User: What surface of the LTXXQ motif family protein from Flavobacteriaceae does this 92-residue minibinder cover?

Target: MKKIVLTLLLVVAFTTAYGQNKYQERQNKYFVEAAAKEFNLDEQQQKDLTEIRTTMVLAYGESQKAFTAGDITKEEKKAKNREASKAFNNAVIKLTGKNYKELAPFFQRMRDELKGVK

Starting binder: SKEEREEFKKVMRWMIEQNLEDLIKLLEKKGGYKEAVAKLKALLKALPTSDPDDVLKAFVKVAVSLVAKSDDKDVIWQAFWVLGMGIALIIP

The two are predicted to dock like this:
């Protein structure tokens, strides 16, 4: 009973947070515009970056959904989320030509600023 | 809803905890990271009773410092992964 109720609440919370297309669109727009300004990205690079971030966010949502359904363990969820973050970071490095040291302060700033995007 | 947000925060705390433990274990294995380890352990201790957004913000700050200062590729990669997590886990 408690486990079933908690599971249902987690599914609702994650579908609300990660399944809201308009919220994720505003988040992506902000992130991509900020990156375009910081790294002088052209229109195609901005389109590519939108897809790169969308892919990471969807992967986090899918791993949570699979965990909630009992299809994967907590350890498998952790591994899937780590791979999604690694793939995102590597794709941004490749797209921008910037190294870890150049990207780290930008990612930190983006986390802070994206919290303000509603 | 507030209930939905609180349940998301519980899941978020678990993910932060796992990554803190992993990074602490790595840094202790490598040696020479006493200050970073102390900060991360303090975050781990604070996590159950703190807003996970605040803990993640502080965790990201330590990770940025490690990426900037470390010459160990394993440490840099693990810290940089924390930054990716920080971009993904944002409460509306």
């Amino acid at each position: 009973m408690k486990k079933i109720v908690l599971t249902l609440l987690l599914v609702v919370a994650f579908t609300t947070a990660y399944g809201q297309n308009k919220y994720q669109e505003r988040q992506n727009k902000y992130f991509v515009e900020a990156a375009a300004k910081e790294f002088n990205l052209d229109e195609q690079q901005q389109k590519d970056l939108t897809e790169i971030r969308t892919t990471m966010v969807l992967a986090y949502g899918e791993s949570q959904k699979a965990f909630t359904a009992g299809d994967i363990t907590k350890e498998e969820k952790k591994a899937k989320n780590r791979e999604a973050s690694k793939a995102f970071n590597n794709a941004v490095i490749k797209l921008t030509g910037k190294n870890y040291k150049e990207l780290a302060p930008f990612f930190q700033r983006m986390r802070d600023e994206l919290k303000g995007v509603k | 809803s507030k209930e939905e947000r609180e349940e998301f925060k519980k899941v978020m705390r678990w993910m932060i905890e796992q990554n803190l433990e992993d990074l602490i274990k790595l840094l202790e294995k490598k040696g020479g990271y006493k200050e970073a380890v102390a900060k991360l352990k303090a975050l781990l201790k604070a996590l159950p009773t703190s807003d996970p957004d605040d803990v993640l913000k502080a965790f990201v700050k330590v990770a940025v410092s490690l990426v900037a200062k470390s010459d160990d590729k394993d440490v840099i990669w693990q810290a940089f992964w924390v930054l990716g997590m920080g971009i993904a886990l944002i409460i509306p």

Advisor: It covers a mostly helical surface with a hydrophobic patch and many basic side chains. Binder helix 4 lays Phe80, Leu83 and Ile87 across the patch, which includes target Phe88, Leu103 and Phe107. Binder helix 3 runs past target Lys101, Arg111 and Lys115, while helix 1 meets target Lys74, Lys77, Lys78 and Arg82. All structures and changes in binding here are predictions, not measurements.

User: With that design as the baseline, is swapping in E7F and V67M favourable for binding?

Advisor: Strongly unfavourable, as predicted. In the baseline, binder Glu7 touches target Leu9, and binder Val67 rests against target Tyr100, Lys101 and Ala104. The candidate cannot be placed reliably on the target, so contacts cannot show which swap does the damage.

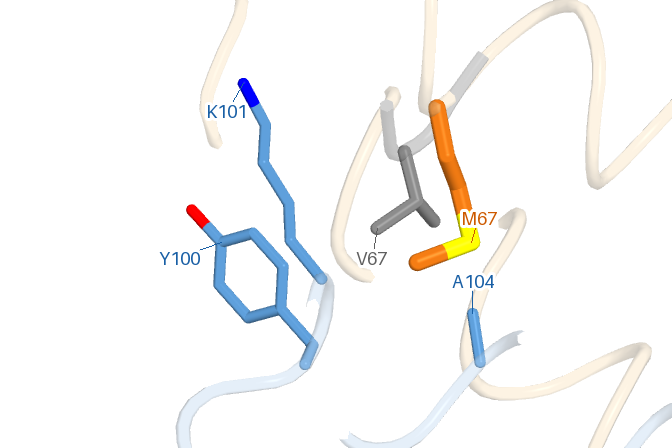
V67M beside target Tyr100, Lys101 and Ala104, with the old side chain gray, the new one orange and target residues blue. Here and below, any dashes link polar atoms that lie close in one sampled model; a bond that most other predictions lack is treated as absent in the text.

User: Is W81E predicted to improve on the baseline?

Advisor: Yes, a predicted improvement. Binder Trp81, in helix 4, lies against target Arg82, and glutamate turns that contact into a salt bridge. An opposite charge seems to suit the arginine better than an aromatic ring does. W81E joins the baseline.

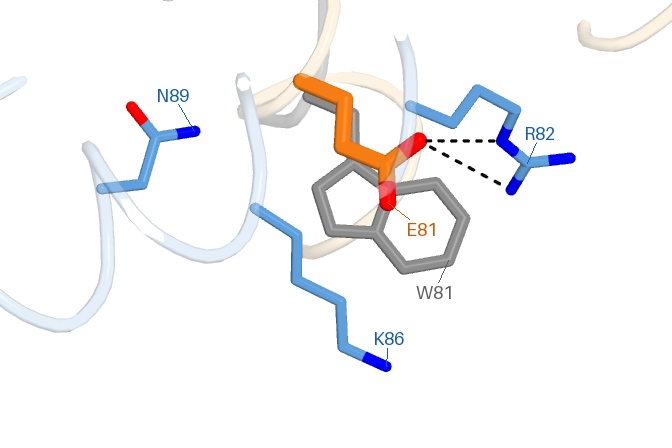
W81E with target Arg82, Lys86 and Asn89.

User: I need something at least as good as the baseline. Does F80I clear that bar?

Advisor: No, it is predicted to fall far short. Binder Phe80 reaches from helix 4 to target Asn89, Ile93, Tyr100, Leu103 and Phe107. With isoleucine, no dependable binding arrangement emerges. The shorter, branched side chain probably cannot span the surface that the ring covers.

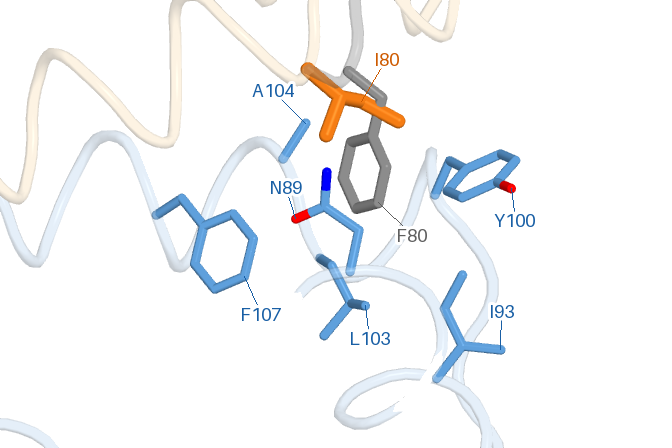
F80I among target Ile93, Tyr100, Leu103 and Phe107.

User: How do W77E and G84T together change affinity?

Advisor: They are predicted to raise it greatly, and both enter the baseline. Binder Gly84 hardly reaches the target from helix 4, whereas threonine fits against target Met56, Ser85 and Phe88 and hydrogen-bonds to Asn89. Binder Glu77 keeps the tryptophan's contact with target Tyr100 but loses Asn90. Elsewhere, backbone hydrogen bonds form to target Lys101, and one to Asn89 disappears. Filling the space beside the glycine plausibly helps, though neither swap is tested alone.

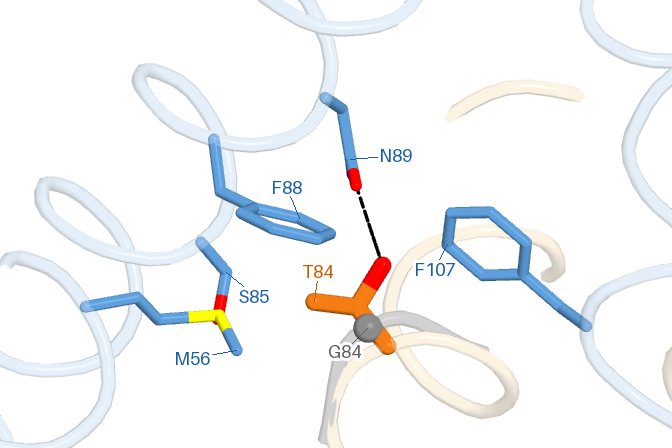
G84T with target Met56, Ser85, Phe88 and Asn89.

User: Is K69Q with Q78Y favourable or unfavourable?

Advisor: Neither; the prediction looks neutral, so the baseline stands. Binder position 69, in helix 3, only grazes target Lys101 with either side chain. In helix 4, Tyr78 makes fuller contact with target Arg82 than glutamine does, without evident benefit.

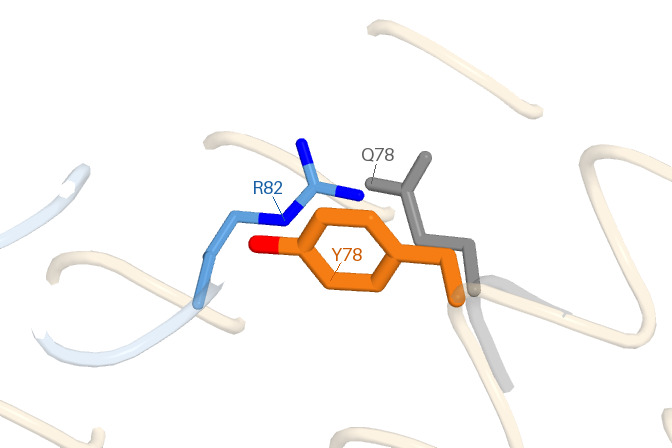
Q78Y beside target Arg82.

User: Does the candidate with K61L and V67F improve on the baseline?

Advisor: No, it is modelled as roughly equal. In binder helix 3, position 61 stays at the fringe of target Gln108, and Phe67 keeps valine's contacts with target Tyr100, Lys101 and Ala104. Gains and losses elsewhere may cancel. Position 67 apparently has room for a larger side chain here.

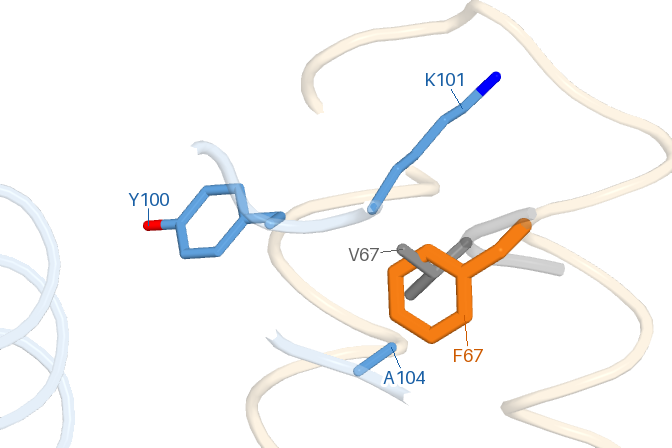
V67F with target Tyr100, Lys101 and Ala104.

User: Does M15Y with E77D at least match the baseline?

Advisor: No, its predicted binding falls short. Binder Met15, in helix 1, lies against target Tyr60; tyrosine gives that up for hydrogen bonds to target Gln64 and Asn81 and contact with Lys77. The shorter binder Asp77 scarcely reaches target Tyr100, and binder Glu81 loses its bridge to target Arg82. The new bonds seem not to repay these losses, and either swap could be responsible.

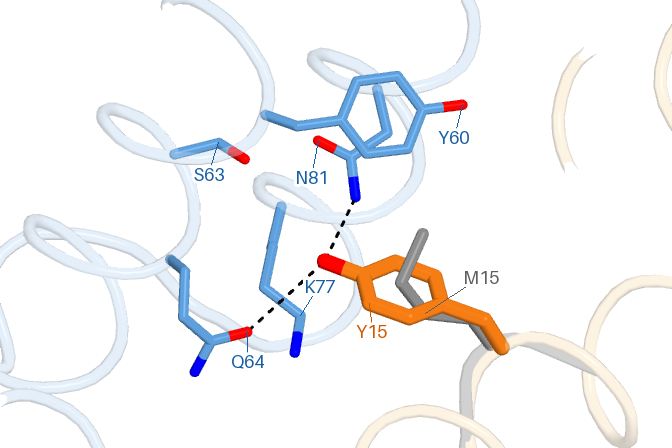
M15Y among target Tyr60, Gln64, Lys77 and Asn81.

User: What does E7S do to affinity?

Advisor: It is expected to leave it unchanged. Binder Glu7, in helix 1, has no consistent partner in this baseline, and serine only brushes target Leu9 and Leu10, so little seems to be at stake between these two side chains.

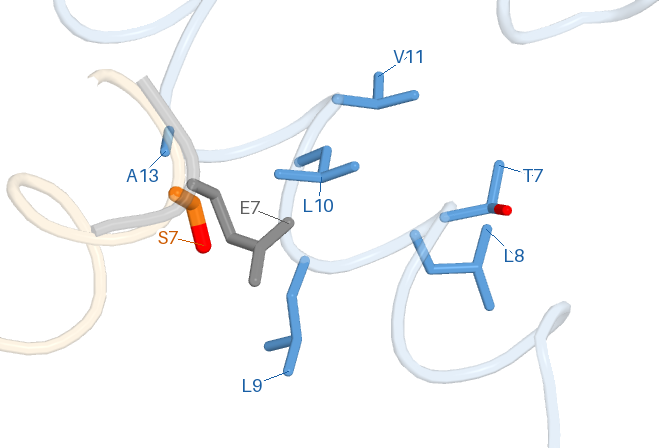
E7S near target Leu9 and Leu10.

User: State whether S70Y is favourable or unfavourable.

Advisor: Neither; it is computed to be neutral. This binder loop position has a backbone hydrogen bond with target Lys101 as either serine or tyrosine, which may explain the tolerance. Elsewhere, the binder gains a salt bridge to target Lys101 and loses one to Arg82.

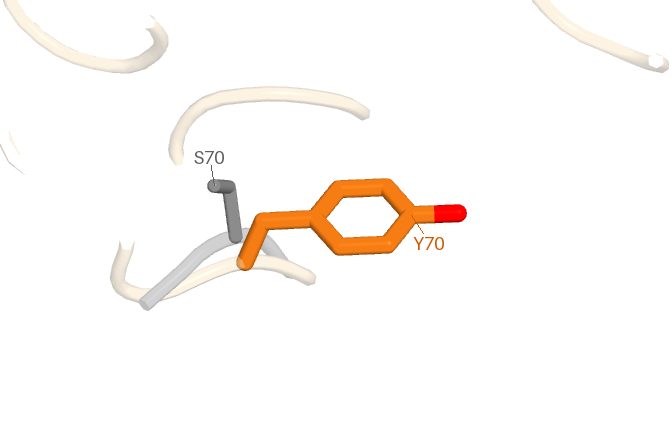
S70Y on the binder, with no target residue near enough to draw.

User: Is Q18D plus K57D an improvement on the baseline?

Advisor: Yes, predicted binding improves, and both swaps are carried forward. In binder helix 1, Asp18 keeps glutamine's contact with target Lys78 and adds salt bridges to Lys74 and Lys77. In helix 3, binder Lys57 sits marginally close to target Arg111, a like charge, whereas aspartate pairs with both Arg111 and Lys115. Each swap brings an acid to a basic cluster, a likely reason for the gain, though their shares cannot be separated.

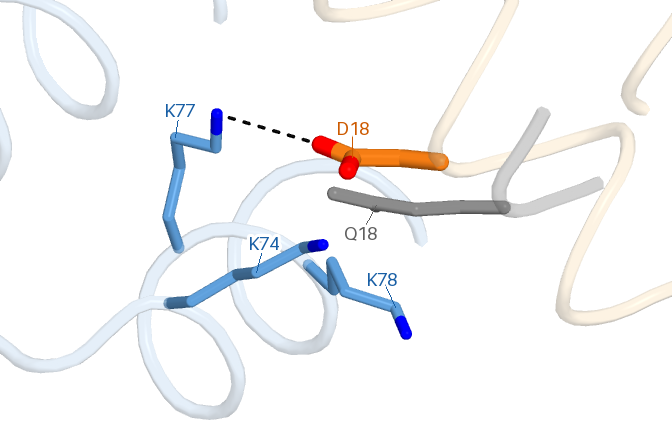
Q18D with target Lys74, Lys77 and Lys78.

User: Is T84M at least as good as this baseline?

Advisor: No, it falls short in the prediction. Binder Met84 retains threonine's contacts with target Met56, Phe88 and Asn89 and reaches Phe107, but it loses Ser85 and the hydrogen bond to Asn89. Binder Ile87 also loses packing against target Arg111. The site seems to prefer a compact polar side chain to a long hydrophobic one.

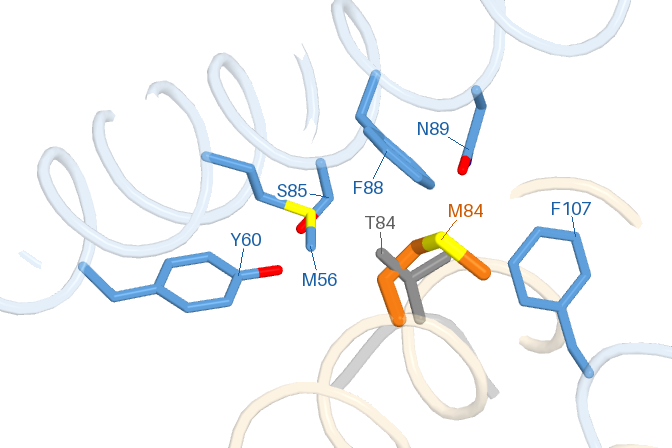
T84M among target Met56, Phe88, Asn89 and Phe107.

User: How do W14S and P92N change affinity?

Advisor: Predicted affinity stays about the same. Binder Trp14, in helix 1, leans on target Gln64, while serine hydrogen-bonds to Gln64 and Lys77. At the binder's tail, Asn92 touches target Tyr23 as proline does, though neighbouring backbone hydrogen bonds to target Tyr23 and Lys118 disappear. The effects may offset each other.

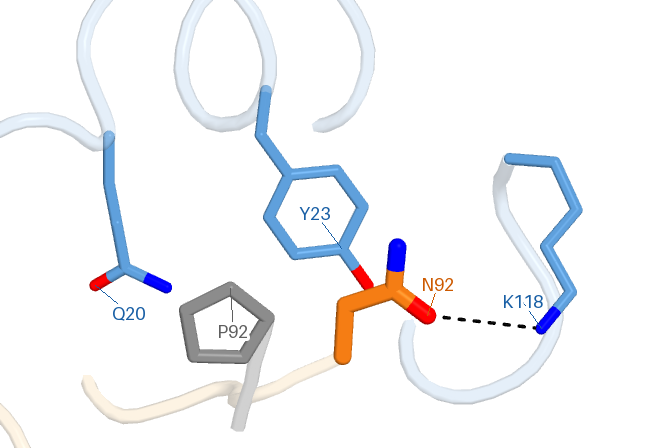
P92N with target Gln20, Tyr23 and Lys118.

User: Is D53S favourable for binding?

Advisor: It looks neutral in the prediction. Binder Asp53, in helix 3, forms salt bridges with target Arg111 and Lys115. Serine loses both, but keeps the backbone hydrogen bond to Arg111 and adds another hydrogen bond to it. Nearby binder Asp57 may already supply enough negative charge.

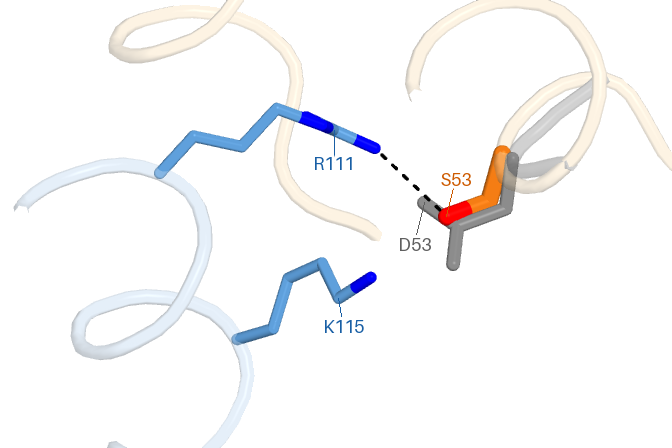
D53S beside target Arg111 and Lys115.

User: Does G86Y with A88W improve on the baseline?

Advisor: No, it is a large predicted step backward. At the end of binder helix 4, Tyr86 keeps glycine's backbone hydrogen bond to target Arg111. Binder Trp88 trades alanine's contact with target Tyr60 for Phe31, Arg53 and Met56, and binder Ile87 loses its backbone bond to target Arg53. The added bulk probably disturbs how the helix sits, though either ring could be the cause.

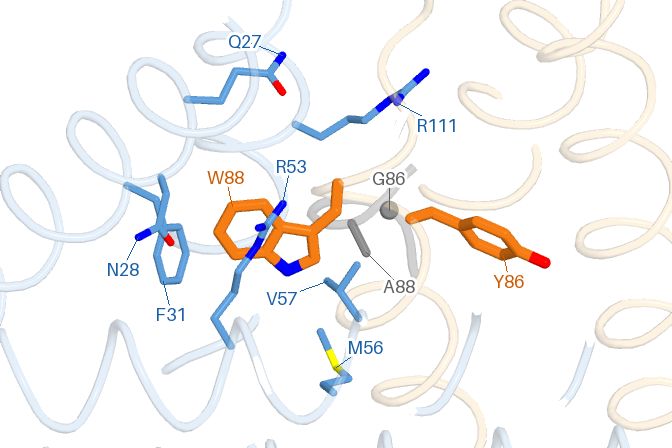
A88W and G86Y with target Phe31, Arg53, Met56 and Arg111.

User: Does K10V with Q78Y clear the bar set by the baseline?

Advisor: Yes, it is predicted to match it, though it does not replace it. Binder Lys10, in helix 1, lacks a stable partner, and valine finds target Leu10. Binder position 78 touches target Arg82 as either glutamine or tyrosine. As in its earlier pairing, Q78Y brings no visible advantage.

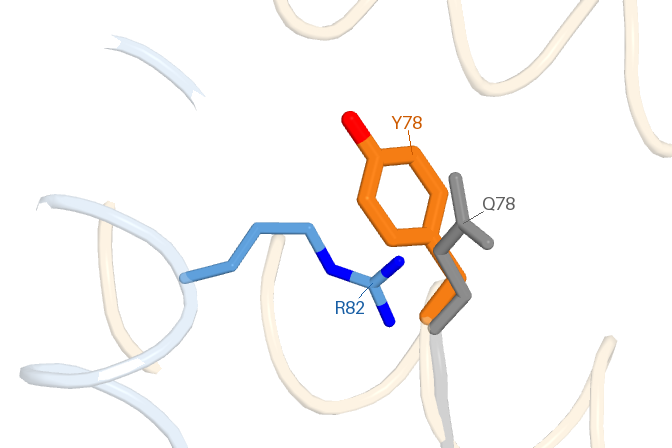
Q78Y next to target Arg82.

User: What do E81Q and L83F do to affinity?

Advisor: They are expected to lower it. Binder Gln81 hydrogen-bonds to target Ser85 but loses glutamate's salt bridge to Arg82. Binder Phe83 meets target Ala104 and Phe107 just as leucine does, while binder Val67 loses contact with target Tyr100 and Ala104. Lost charge or crowding by the ring could explain the decline, despite new salt bridges elsewhere.

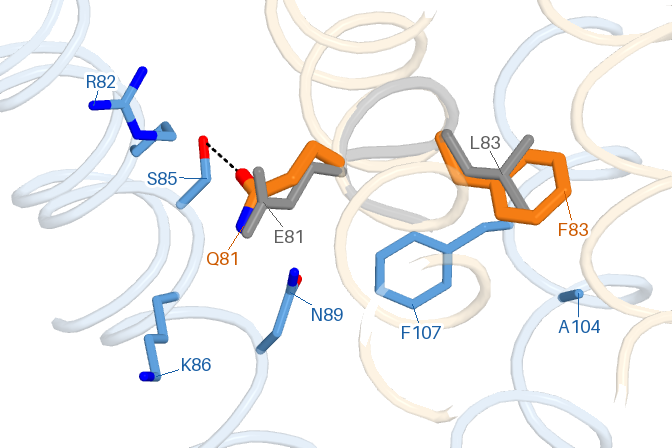
E81Q and L83F with target Arg82, Ser85, Ala104 and Phe107.

User: Is T84H favourable or unfavourable?

Advisor: Very unfavourable, by prediction. Histidine keeps threonine's partners, including the hydrogen bond to target Asn89, so its own contacts do not explain the drop. Around it, binder Gln78 and Glu81 lose their interactions with target Arg82, and binder Ile87 loses target Phe88. Taken with methionine's result, this suggests that larger side chains at binder position 84 unseat their neighbours.

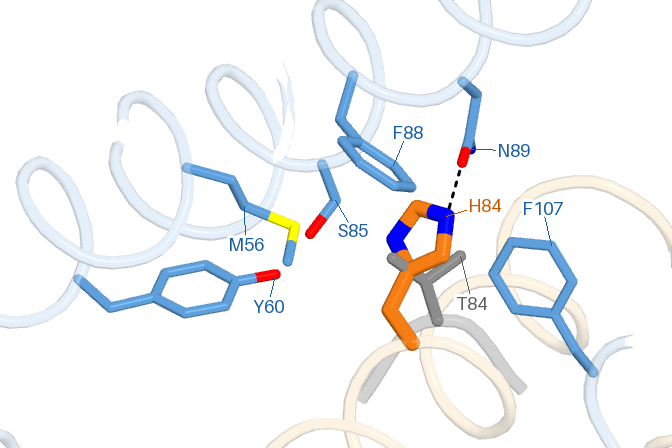
T84H among target Met56, Ser85, Phe88 and Asn89.

User: Is the candidate with V60I and F80Y an improvement?

Advisor: No, it is modelled as a step backward. In binder helix 3, Ile60 reaches target Arg111, which valine only skims. Binder Tyr80 keeps all of phenylalanine's partners, but backbone hydrogen bonds to target Arg111 and Lys118 are lost elsewhere. A hydroxyl may be costly beside target Leu103 and Phe107, although the pairing leaves the cause open.

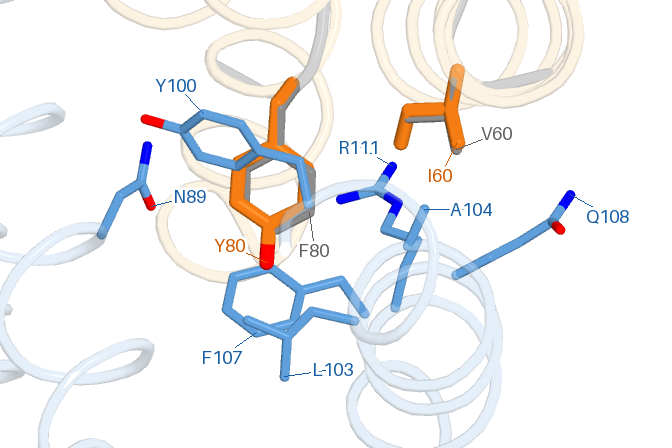
F80Y and V60I with target Tyr100, Leu103, Phe107 and Arg111.

User: Does E4A do at least as well as the baseline?

Advisor: Yes, it matches it in predicted binding, and the baseline stays. Binder Glu4, early in helix 1, touches target Thr16, while alanine makes no lasting contact. That peripheral interaction appears dispensable.

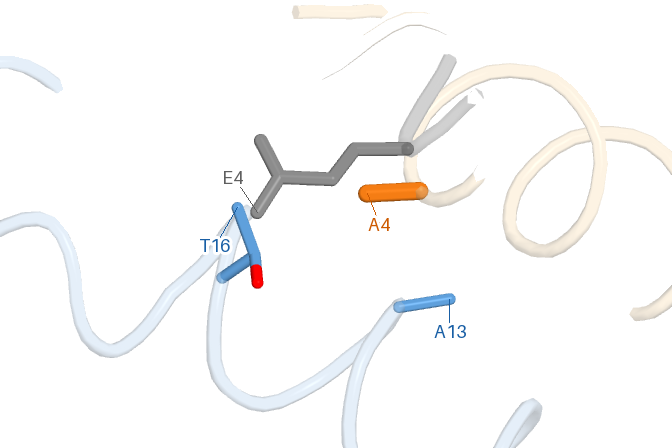
E4A near target Ala13 and Thr16.

User: Which candidate ranks best overall?

Advisor: The one carrying Q18D, K57D, W77E, W81E and G84T. It is predicted to bind far better than the starting design, with a confidently modelled interface.

Its sequence: SKEEREEFKKVMRWMIEDNLEDLIKLLEKKGGYKEAVAKLKALLKALPTSDPDDVLDAFVKVAVSLVAKSDDKDVIEQAFEVLTMGIALIIP

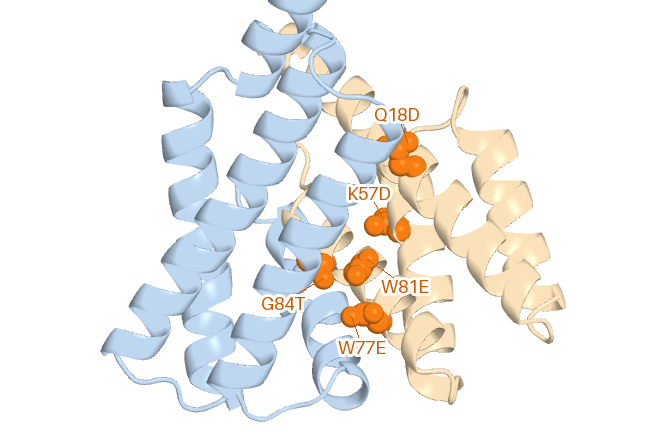
The whole final complex, with the target pale blue, the binder pale orange and side chains that differ from the start as orange spheres.

User: What does this target want from a binder?

Advisor: The predictions favour a closely fitted helix 4 with acidic residues around it. Binder Phe80, Leu83 and Ile87 cover the hydrophobic patch around target Phe107, and phenylalanine does best of the residues tried at position 80. At binder position 84 they favour threonine, which is compact and hydrogen-bonds to target Asn89.

They also favour acids facing the target's basic groups: binder Glu81 at target Arg82, binder Asp18 at target Lys74 and Lys77, and binder Asp57 at target Arg111 and Lys115. The two aspartates are supported only as a pair, and binder Glu77 only alongside Thr84. Not every salt bridge appears necessary, since binder position 53 accepts serine.

The predictions argue against isoleucine at binder position 80, methionine or histidine at 84, and large rings at 86 and 88 together. M15Y, E77D, V60I, F80Y, E81Q and L83F call for caution, as does combining E7F with V67M, though all of these are seen only in pairs. Above all, the predictions favour keeping the hydrophobic contacts of helix 4 intact without crowding them.